Designing a Minibinder for a Bacterial Transcriptional Regulator

A phenylalanine on one of the target's helices sits amid a cluster of binder side chains, in a long site that mixes nonpolar patches with acidic ones. The target is a DNA-binding transcriptional regulator from Enterobacterales, or possibly one domain of it.

Target sequence: MTVATHIDTASAESMIATFANAVKCIPLMTGDKSEAEYNKALELIEYLVDRDELSNPLFEPLAAKITEYENSAPEFEAFNRRLAEIPTGVAALRTLMDQNGLKAADLIDELGSKSNVSNILSGRRALTVKHIKALASRFNVPADLFI

Starting binder sequence: MFKRLLRAIIRKLEKKKDDFTPEESQLFDAVMEIYNSFQEYVQTDDPDEKAFRYFKVLPVLVKELMELMKERR

Modelled complex:
Amino acid sequence: MTVATHIDTASAESMIATFANAVKCIPLMTGDKSEAEYNKALELIEYLVDRDELSNPLFEPLAAKITEYENSAPEFEAFNRRLAEIPTGVAALRTLMDQNGLKAADLIDELGSKSNVSNILSGRRALTVKHIKALASRFNVPADLFI
Amino acid sequence: MFKRLLRAIIRKLEKKKDDFTPEESQLFDAVMEIYNSFQEYVQTDDPDEKAFRYFKVLPVLVKELMELMKERR
Repeated sequence: MTVATHIDTASAESMIATFANAVKCIPLMTGDKSEAEYNKALELIEYLVDRDELSNPLFEPLAAKITEYENSAPEFEAFNRRLAEIPTGVAALRTLMDQNGLKAADLIDELGSKSNVSNILSGRRALTVKHIKALASRFNVPADLFI
Repeated sequence: MFKRLLRAIIRKLEKKKDDFTPEESQLFDAVMEIYNSFQEYVQTDDPDEKAFRYFKVLPVLVKELMELMKERR
């Protein structure tokens, strides 16, 4: 007897239909993209956090849908435009300097000369992997902050 | 007016802070320091570039905090 280890067409169709039916009641997943649906999605994700359900399979898809709404809805357009103008690495570096009261001279050990720090802050020079590792180590933050 | 997912998550995490490990607490302190600075700037009609720099940073820190919490469960 051959044990079935593969998904046949009927099983695939059943799995797809089951998932489609399950997501119909979840805000922002299949229905309209209204502010009301957005507010419901926020309530649901708050519920997941309150219950320590961060690993629940719903969490990441729901967060992604909320993010999509925030990235595309008219009420966020001006905010999104301003945000897109800011390079991530520079944003991270300037924020850490502000929060720690640091100036360009304080970062020479990590970034090289004071001139090089200035070029990085202005966007004329990109942070290298070596720079990012040094900064992450000094500030005890994830390297992803700079990317 | 401003993005609400991040605020919703941070406010819920704040209620759980007494249960954080030392590493989680250190990261959460950084999150709150930046979040509070961001909130100060967002209350204006025309927040300056500093508000947007803080917002660009904040989601990454929140994500890392949530990953730490998931690892210990």

That phenylalanine is the target's F79, and the binder facing it has 73 residues and three helices. All structures here are modelled, and every verdict on binding is a prediction drawn from them, not a measurement. Each step makes a substitution in the best design so far and is compared with that design.

Q: What does K3E do in the binder's opening loop?

A: Predicted binding is about the same, and K3 stays. The lysine lies against the target's E70, F76 and F79 and hydrogen-bonds to N71 and N80, whereas glutamate holds no lasting contact. New interactions elsewhere, including a salt bridge from binder R4 to target E46, may compensate.

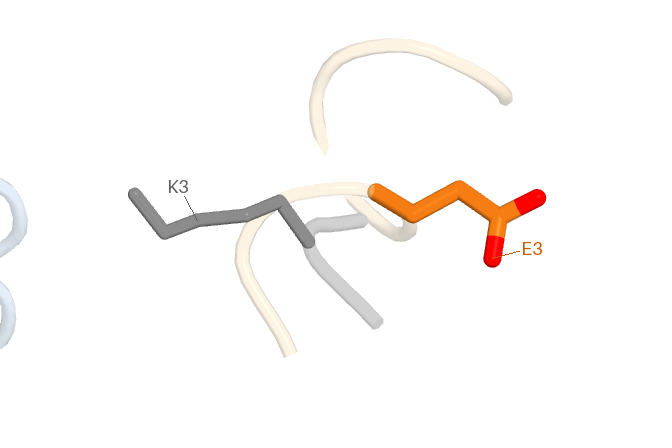
K3E, with the old binder overlaid on the new pose, shows the old side chain in gray and the new in orange, while target residues, blue in these close-ups, are too distant to appear. Here and below, any dashes link polar atoms that lie close in one sampled model; some don't hold up in repeat predictions, and the text doesn't count them.

Q: How does K50R, in helix 3, fare?

A: It is predicted to boost binding and is carried forward. Lysine and arginine both only graze the target's D98, so local contacts do not explain the gain. Elsewhere, binder K16 comes to rest on target V49, and binder E33 on target Q99.

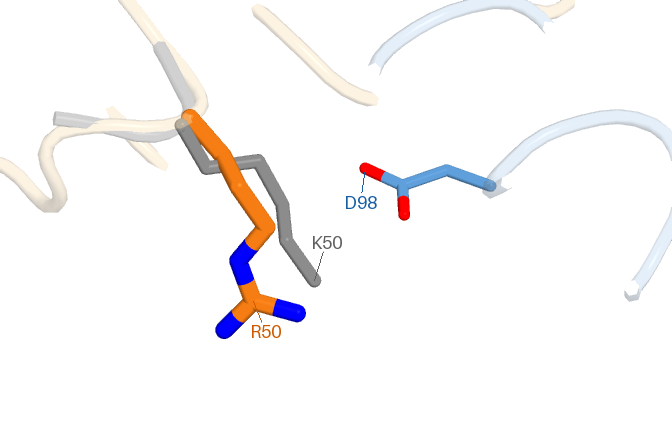
K50R is shown with the target's D98.

Q: What follows from reversing a charge in helix 3 with E67R?

A: The model sees no real difference, so E67 remains. The glutamate sits near the target's E60, a like charge. Arginine removes that pairing but finds no steady partner, suggesting that the repulsion costs little.

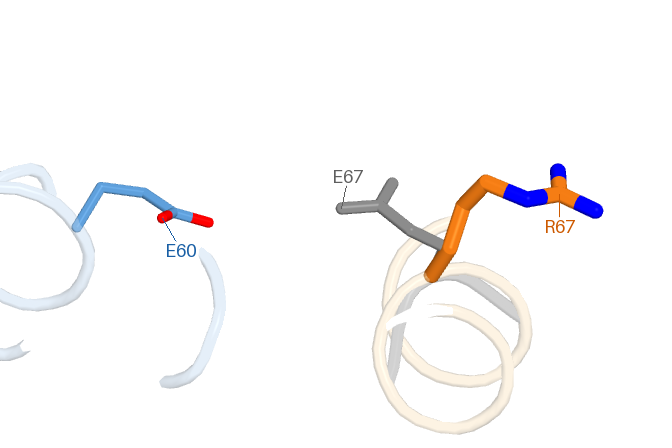
E67R appears beside the target's E60.

Q: What happens with E33I in helix 2?

A: Predicted binding holds level, and the substitution is not adopted. Glutamate rests against the target's Q99, which isoleucine hardly reaches. That particular contact appears dispensable when isoleucine fills the position.

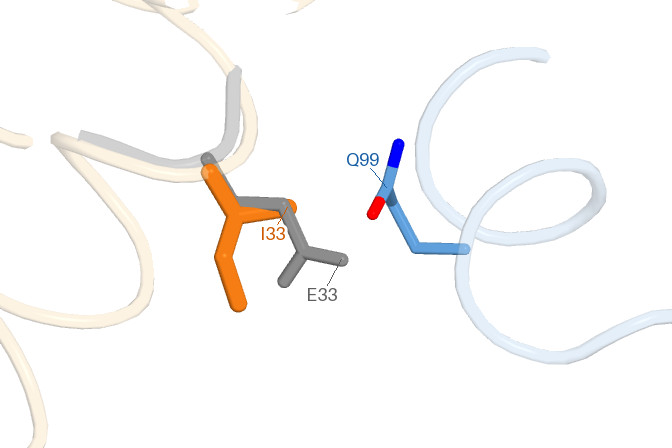
E33I is drawn with the target's Q99.

Q: What is the effect of L58A in helix 3?

A: The design is less likely to bind, by the model, and leucine is kept. Neither side chain has a lasting target contact, yet binder A8 and K12 both lose their packing against target E46. Leucine may support the binder's own fold, so that shortening it shifts helix 1.

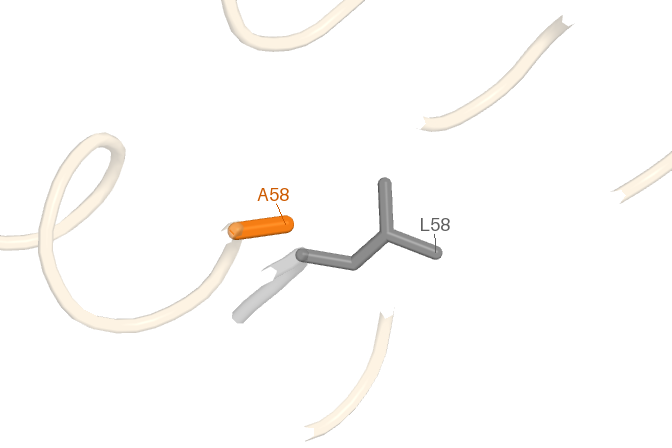
L58A is shown with no target residue near enough to draw.

Q: How does K3R compare with the lysine in the opening loop?

A: Predicted binding is weaker, so K3 stays. Arginine keeps the charge but none of lysine's contacts, and binder R4 loses its hydrogen bonds to the target's N39 and E70. Since glutamate also gives up lysine's contacts, without penalty, their loss alone cannot explain this result.

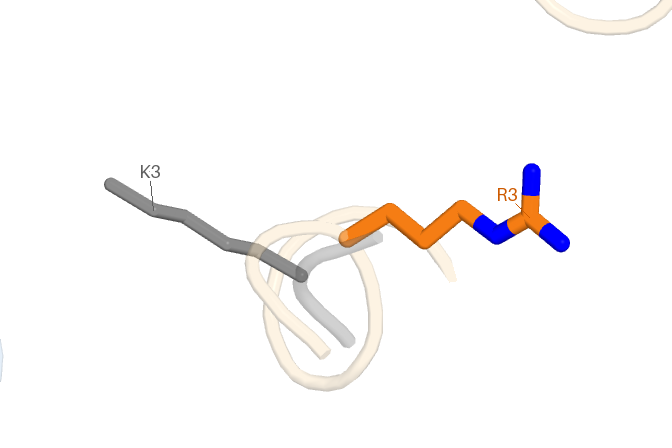
K3R is shown with the old binder overlaid on the new pose and no target residue in range.

Q: What does R53L do in helix 3?

A: It leaves predicted binding essentially unchanged and is set aside. Leucine lies against the target's I86, A91 and R94, as arginine does. It gives up a salt bridge with D98 but also removes a positive charge from beside R94, and these effects may cancel.

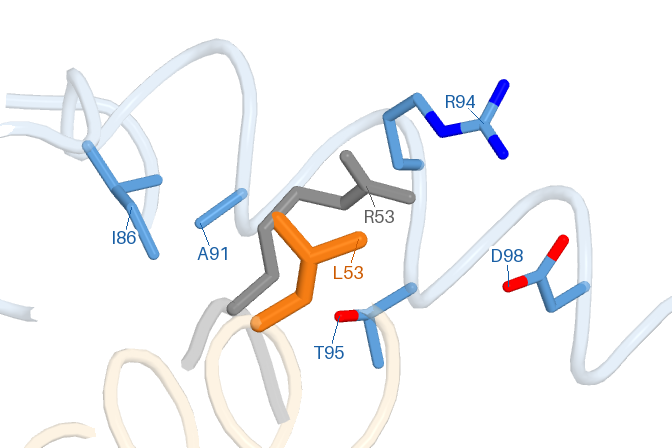
R53L is shown among the target's I86, A91, R94, T95 and D98.

Q: How does the design respond to F38N in helix 2?

A: It is far less likely to bind, by the model, and F38 is retained. The binder's ring rests on the target's F79, while the smaller, polar asparagine makes no steady contact. Binder K3 also leaves target F76, so the ring probably helps organize this aromatic cluster.

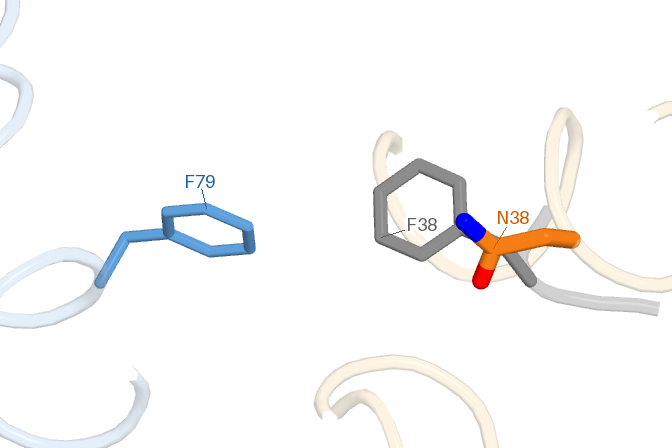
F38N is drawn with the target's F79.

Q: What comes of F52Y in helix 3?

A: Predicted binding is much as before, and phenylalanine stays. Both rings sit against the target's F79, R82, L83 and I86. Tyrosine's hydroxyl seems to fit but adds no hydrogen bond to the target.

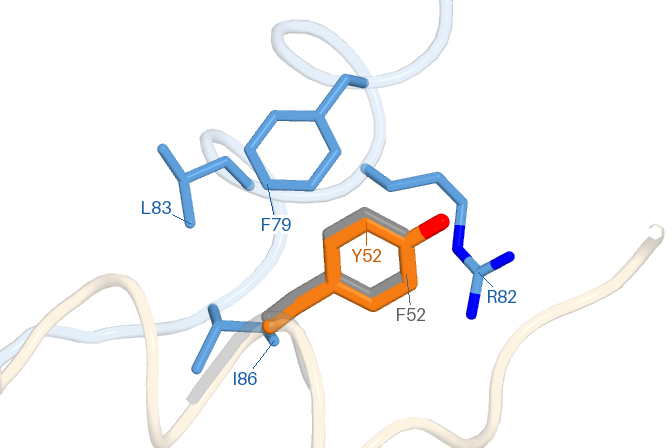
F52Y appears against the target's F79, R82, L83 and I86.

Q: What about R4I, at the start of helix 1?

A: It is predicted to diminish binding and is dropped. Arginine lies along the target's Y38 and L42, hydrogen-bonds to N39 and makes a backbone hydrogen bond to E70. Isoleucine keeps only the L42 contact, suggesting that this spot suits a long side chain with a polar tip.

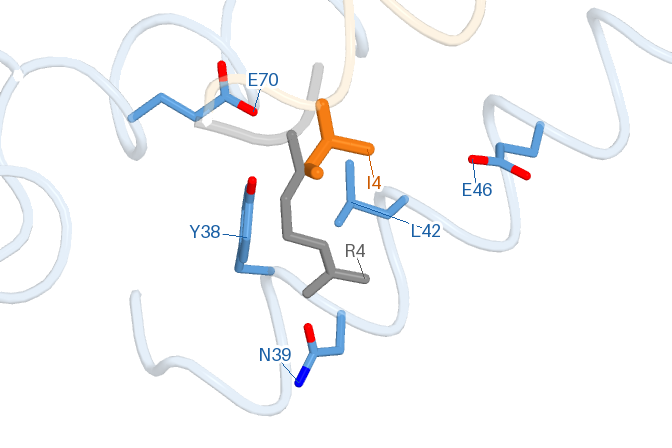
R4I is shown with the target's Y38, N39, L42, E46 and E70.

Q: What does V57T change in helix 3?

A: Predicted binding is stronger, and T57 joins R50 in the best design so far. Threonine is nearly valine's shape and preserves the packing against the target's A92, T95 and L145. It also adds a hydrogen bond to T95, the likely source of the gain.

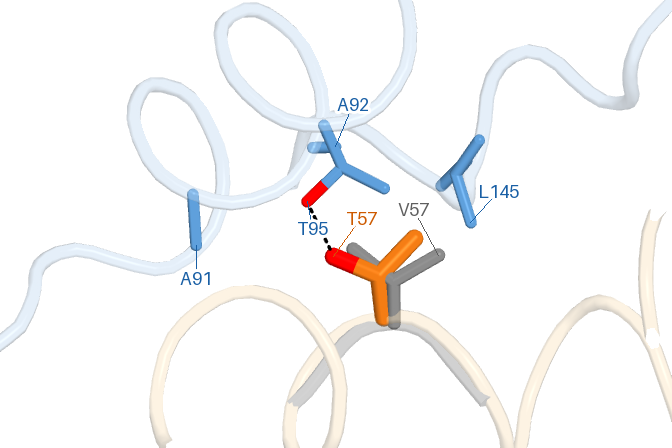
V57T is shown among the target's A91, A92, T95 and L145.

Q: How does Y54H, also in helix 3, turn out?

A: Predicted binding is much weaker, so tyrosine remains. Both residues touch the target's T95 and D98 and hydrogen-bond to D98, leaving no obvious local cause. The smaller ring may seat the binder differently, since binder R53 loses its salt bridge with D98 and binder F2 leaves target F79.

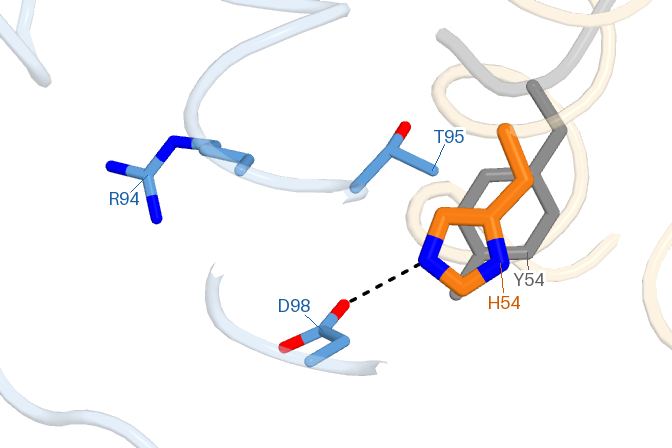
Y54H is drawn with the target's R94, T95 and D98.

Q: What does K3P do to the opening loop?

A: The model makes this design less likely to bind, and it is discarded. Proline still touches the target's E70, F76 and F79 but lacks lysine's hydrogen bonds to N71 and N80. Glutamate lacks them too at no predicted cost, so contacts alone do not explain the pattern at this position.

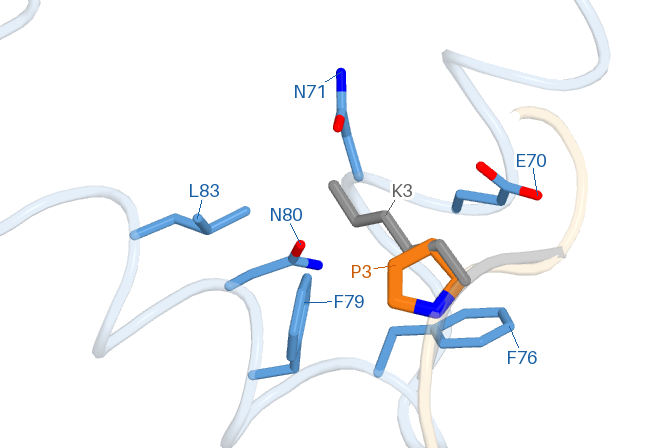
K3P appears with the target's E70, N71, F76, F79, N80 and L83.

Q: What is the result of E64F in helix 3?

A: It is predicted to diminish binding sharply, and E64 stays. Either side chain rests on the target's P142, so the ring gains no new partner. Its bulk may disturb the wider fit, as binder L13 loses touch with target V49 and binder K16 with target D50.

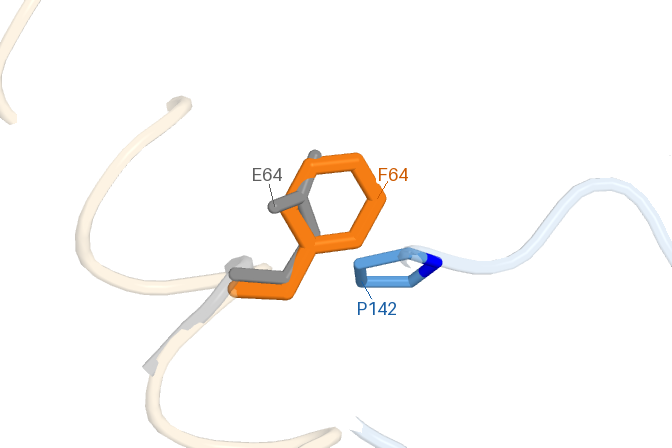
E64F is shown beside the target's P142.

Q: How does K12Y fare in helix 1?

A: Predicted binding is weaker, and the tyrosine is not kept. Lysine lies along the target's E46, V49 and D50, forming a salt bridge with D50. Tyrosine instead touches V49, D52 and L54 and hydrogen-bonds to D52, apparently a poor trade for a positive charge on this acidic patch.

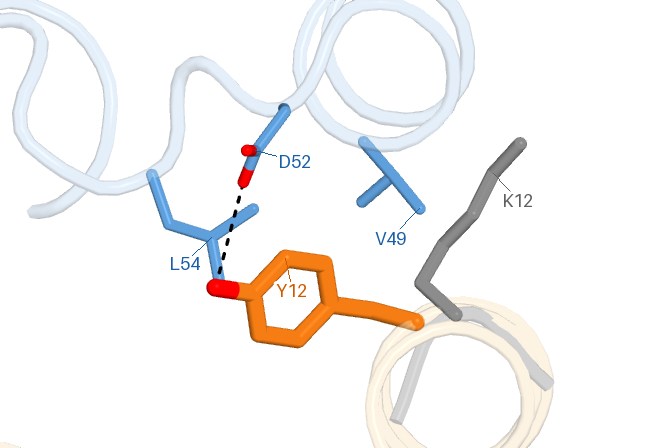
K12Y is shown with the target's V49, D52 and L54, with the old binder overlaid on the new pose.

Q: What happens with F52W in helix 3?

A: The design becomes much less likely to bind, by the model, so F52 stays. Tryptophan touches the target's F79, R82 and L83 and also I86, which phenylalanine no longer reaches in the best design so far. However, binder F2 leaves target F79, and binder L13 and K16 leave target V49. With tyrosine tolerated, the double ring may simply be too large.

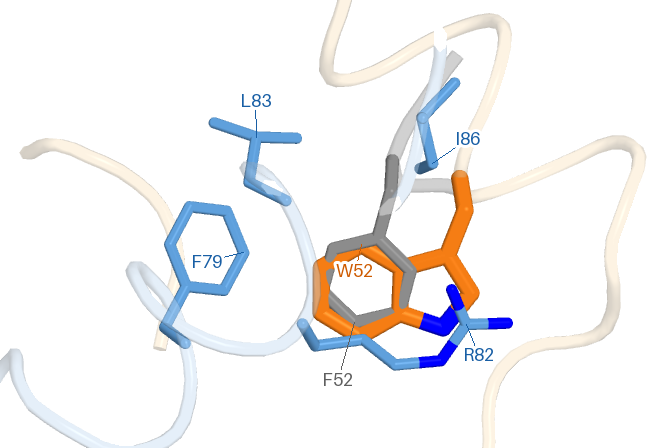
F52W is drawn against the target's F79, R82, L83 and I86.

Q: What does K12R do in helix 1?

A: It is predicted to boost binding and is carried forward with R50 and T57. Arginine keeps lysine's packing on the target's E46, V49 and D50, and forms salt bridges with E46 as well as D50. Its broad, charged tip seems well suited to spanning these acids.

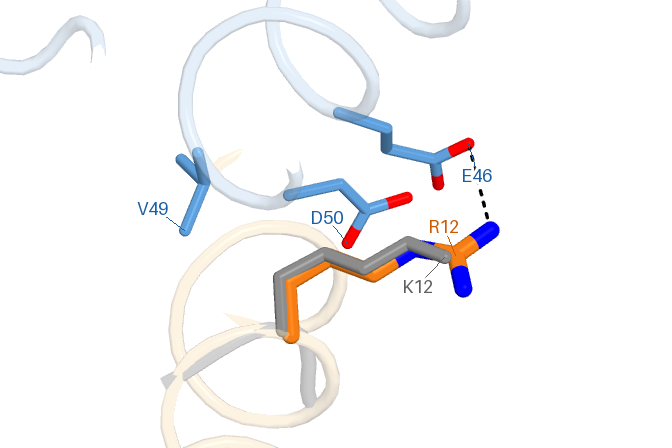
K12R is shown with the target's E46, V49 and D50.

Q: What follows from P47I, in the loop before helix 3?

A: Predicted binding is far weaker, and proline is retained. Its backbone hydrogen-bonds to the target's R82, whereas isoleucine has no stable contact. Binder F2 and K3 also lose contacts, so proline's rigidity may set a loop shape on which the wider fit depends.

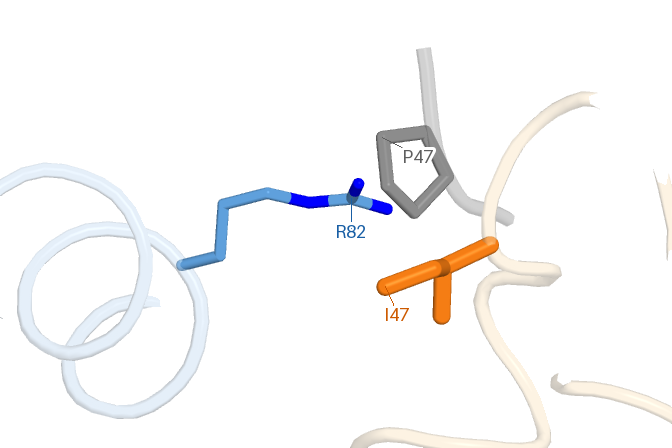
P47I appears with the target's R82.

Q: How does E33A in helix 2 fare?

A: The substitution is predicted to diminish binding and is left out. Glutamate now hydrogen-bonds to the target's Q99, which alanine scarcely touches, and binder K3 loses contact with target E70, N71 and F76. Isoleucine also scarcely touches Q99 yet is neutral in an earlier design, so side-chain size or the changed background may matter.

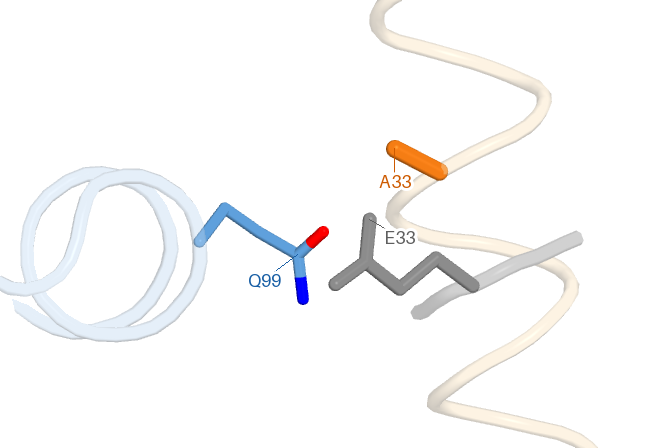
E33A is drawn with the target's Q99.

The best design overall carries K12R/K50R/V57T. It is far more likely to bind than the starting design, by the model, and its interface is predicted with confidence.

Final binder sequence: MFKRLLRAIIRRLEKKKDDFTPEESQLFDAVMEIYNSFQEYVQTDDPDERAFRYFKTLPVLVKELMELMKERR

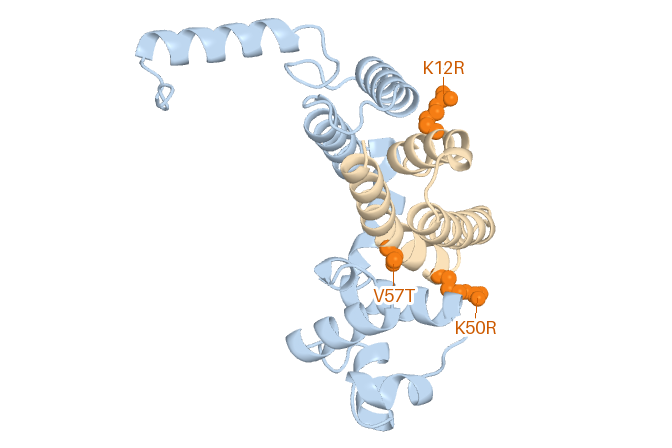
The final complex shows the target in pale blue and the binder in pale orange, with side chains that differ from the start as orange spheres.

For this target, the predictions favor a binder that covers F79 and its neighbors with aromatic rings, here F38 and either phenylalanine or tyrosine at 52. They favor arginine at binder position 12, facing the target's acidic E46 and D50, and a long, polar-tipped R4 by the target's N39. Along the target's T95 and D98, they favor a small hydrogen-bonding threonine at 57 and tyrosine at 54. Binder P47, L58 and R50 also appear to help, perhaps through shape, while positions 53 and 67 tolerate the substitutions tried.

The predictions argue against extra bulk such as tryptophan at 52 or phenylalanine at 64, against the smaller side chains tried at 38, 54 and 58, and against alanine at 33. They also disfavor trading the charge at 4 or 12 for isoleucine or tyrosine, respectively, or replacing K3 with arginine or proline. Even a substitution that keeps its local contacts can weaken predicted binding, so the whole interface needs checking each time.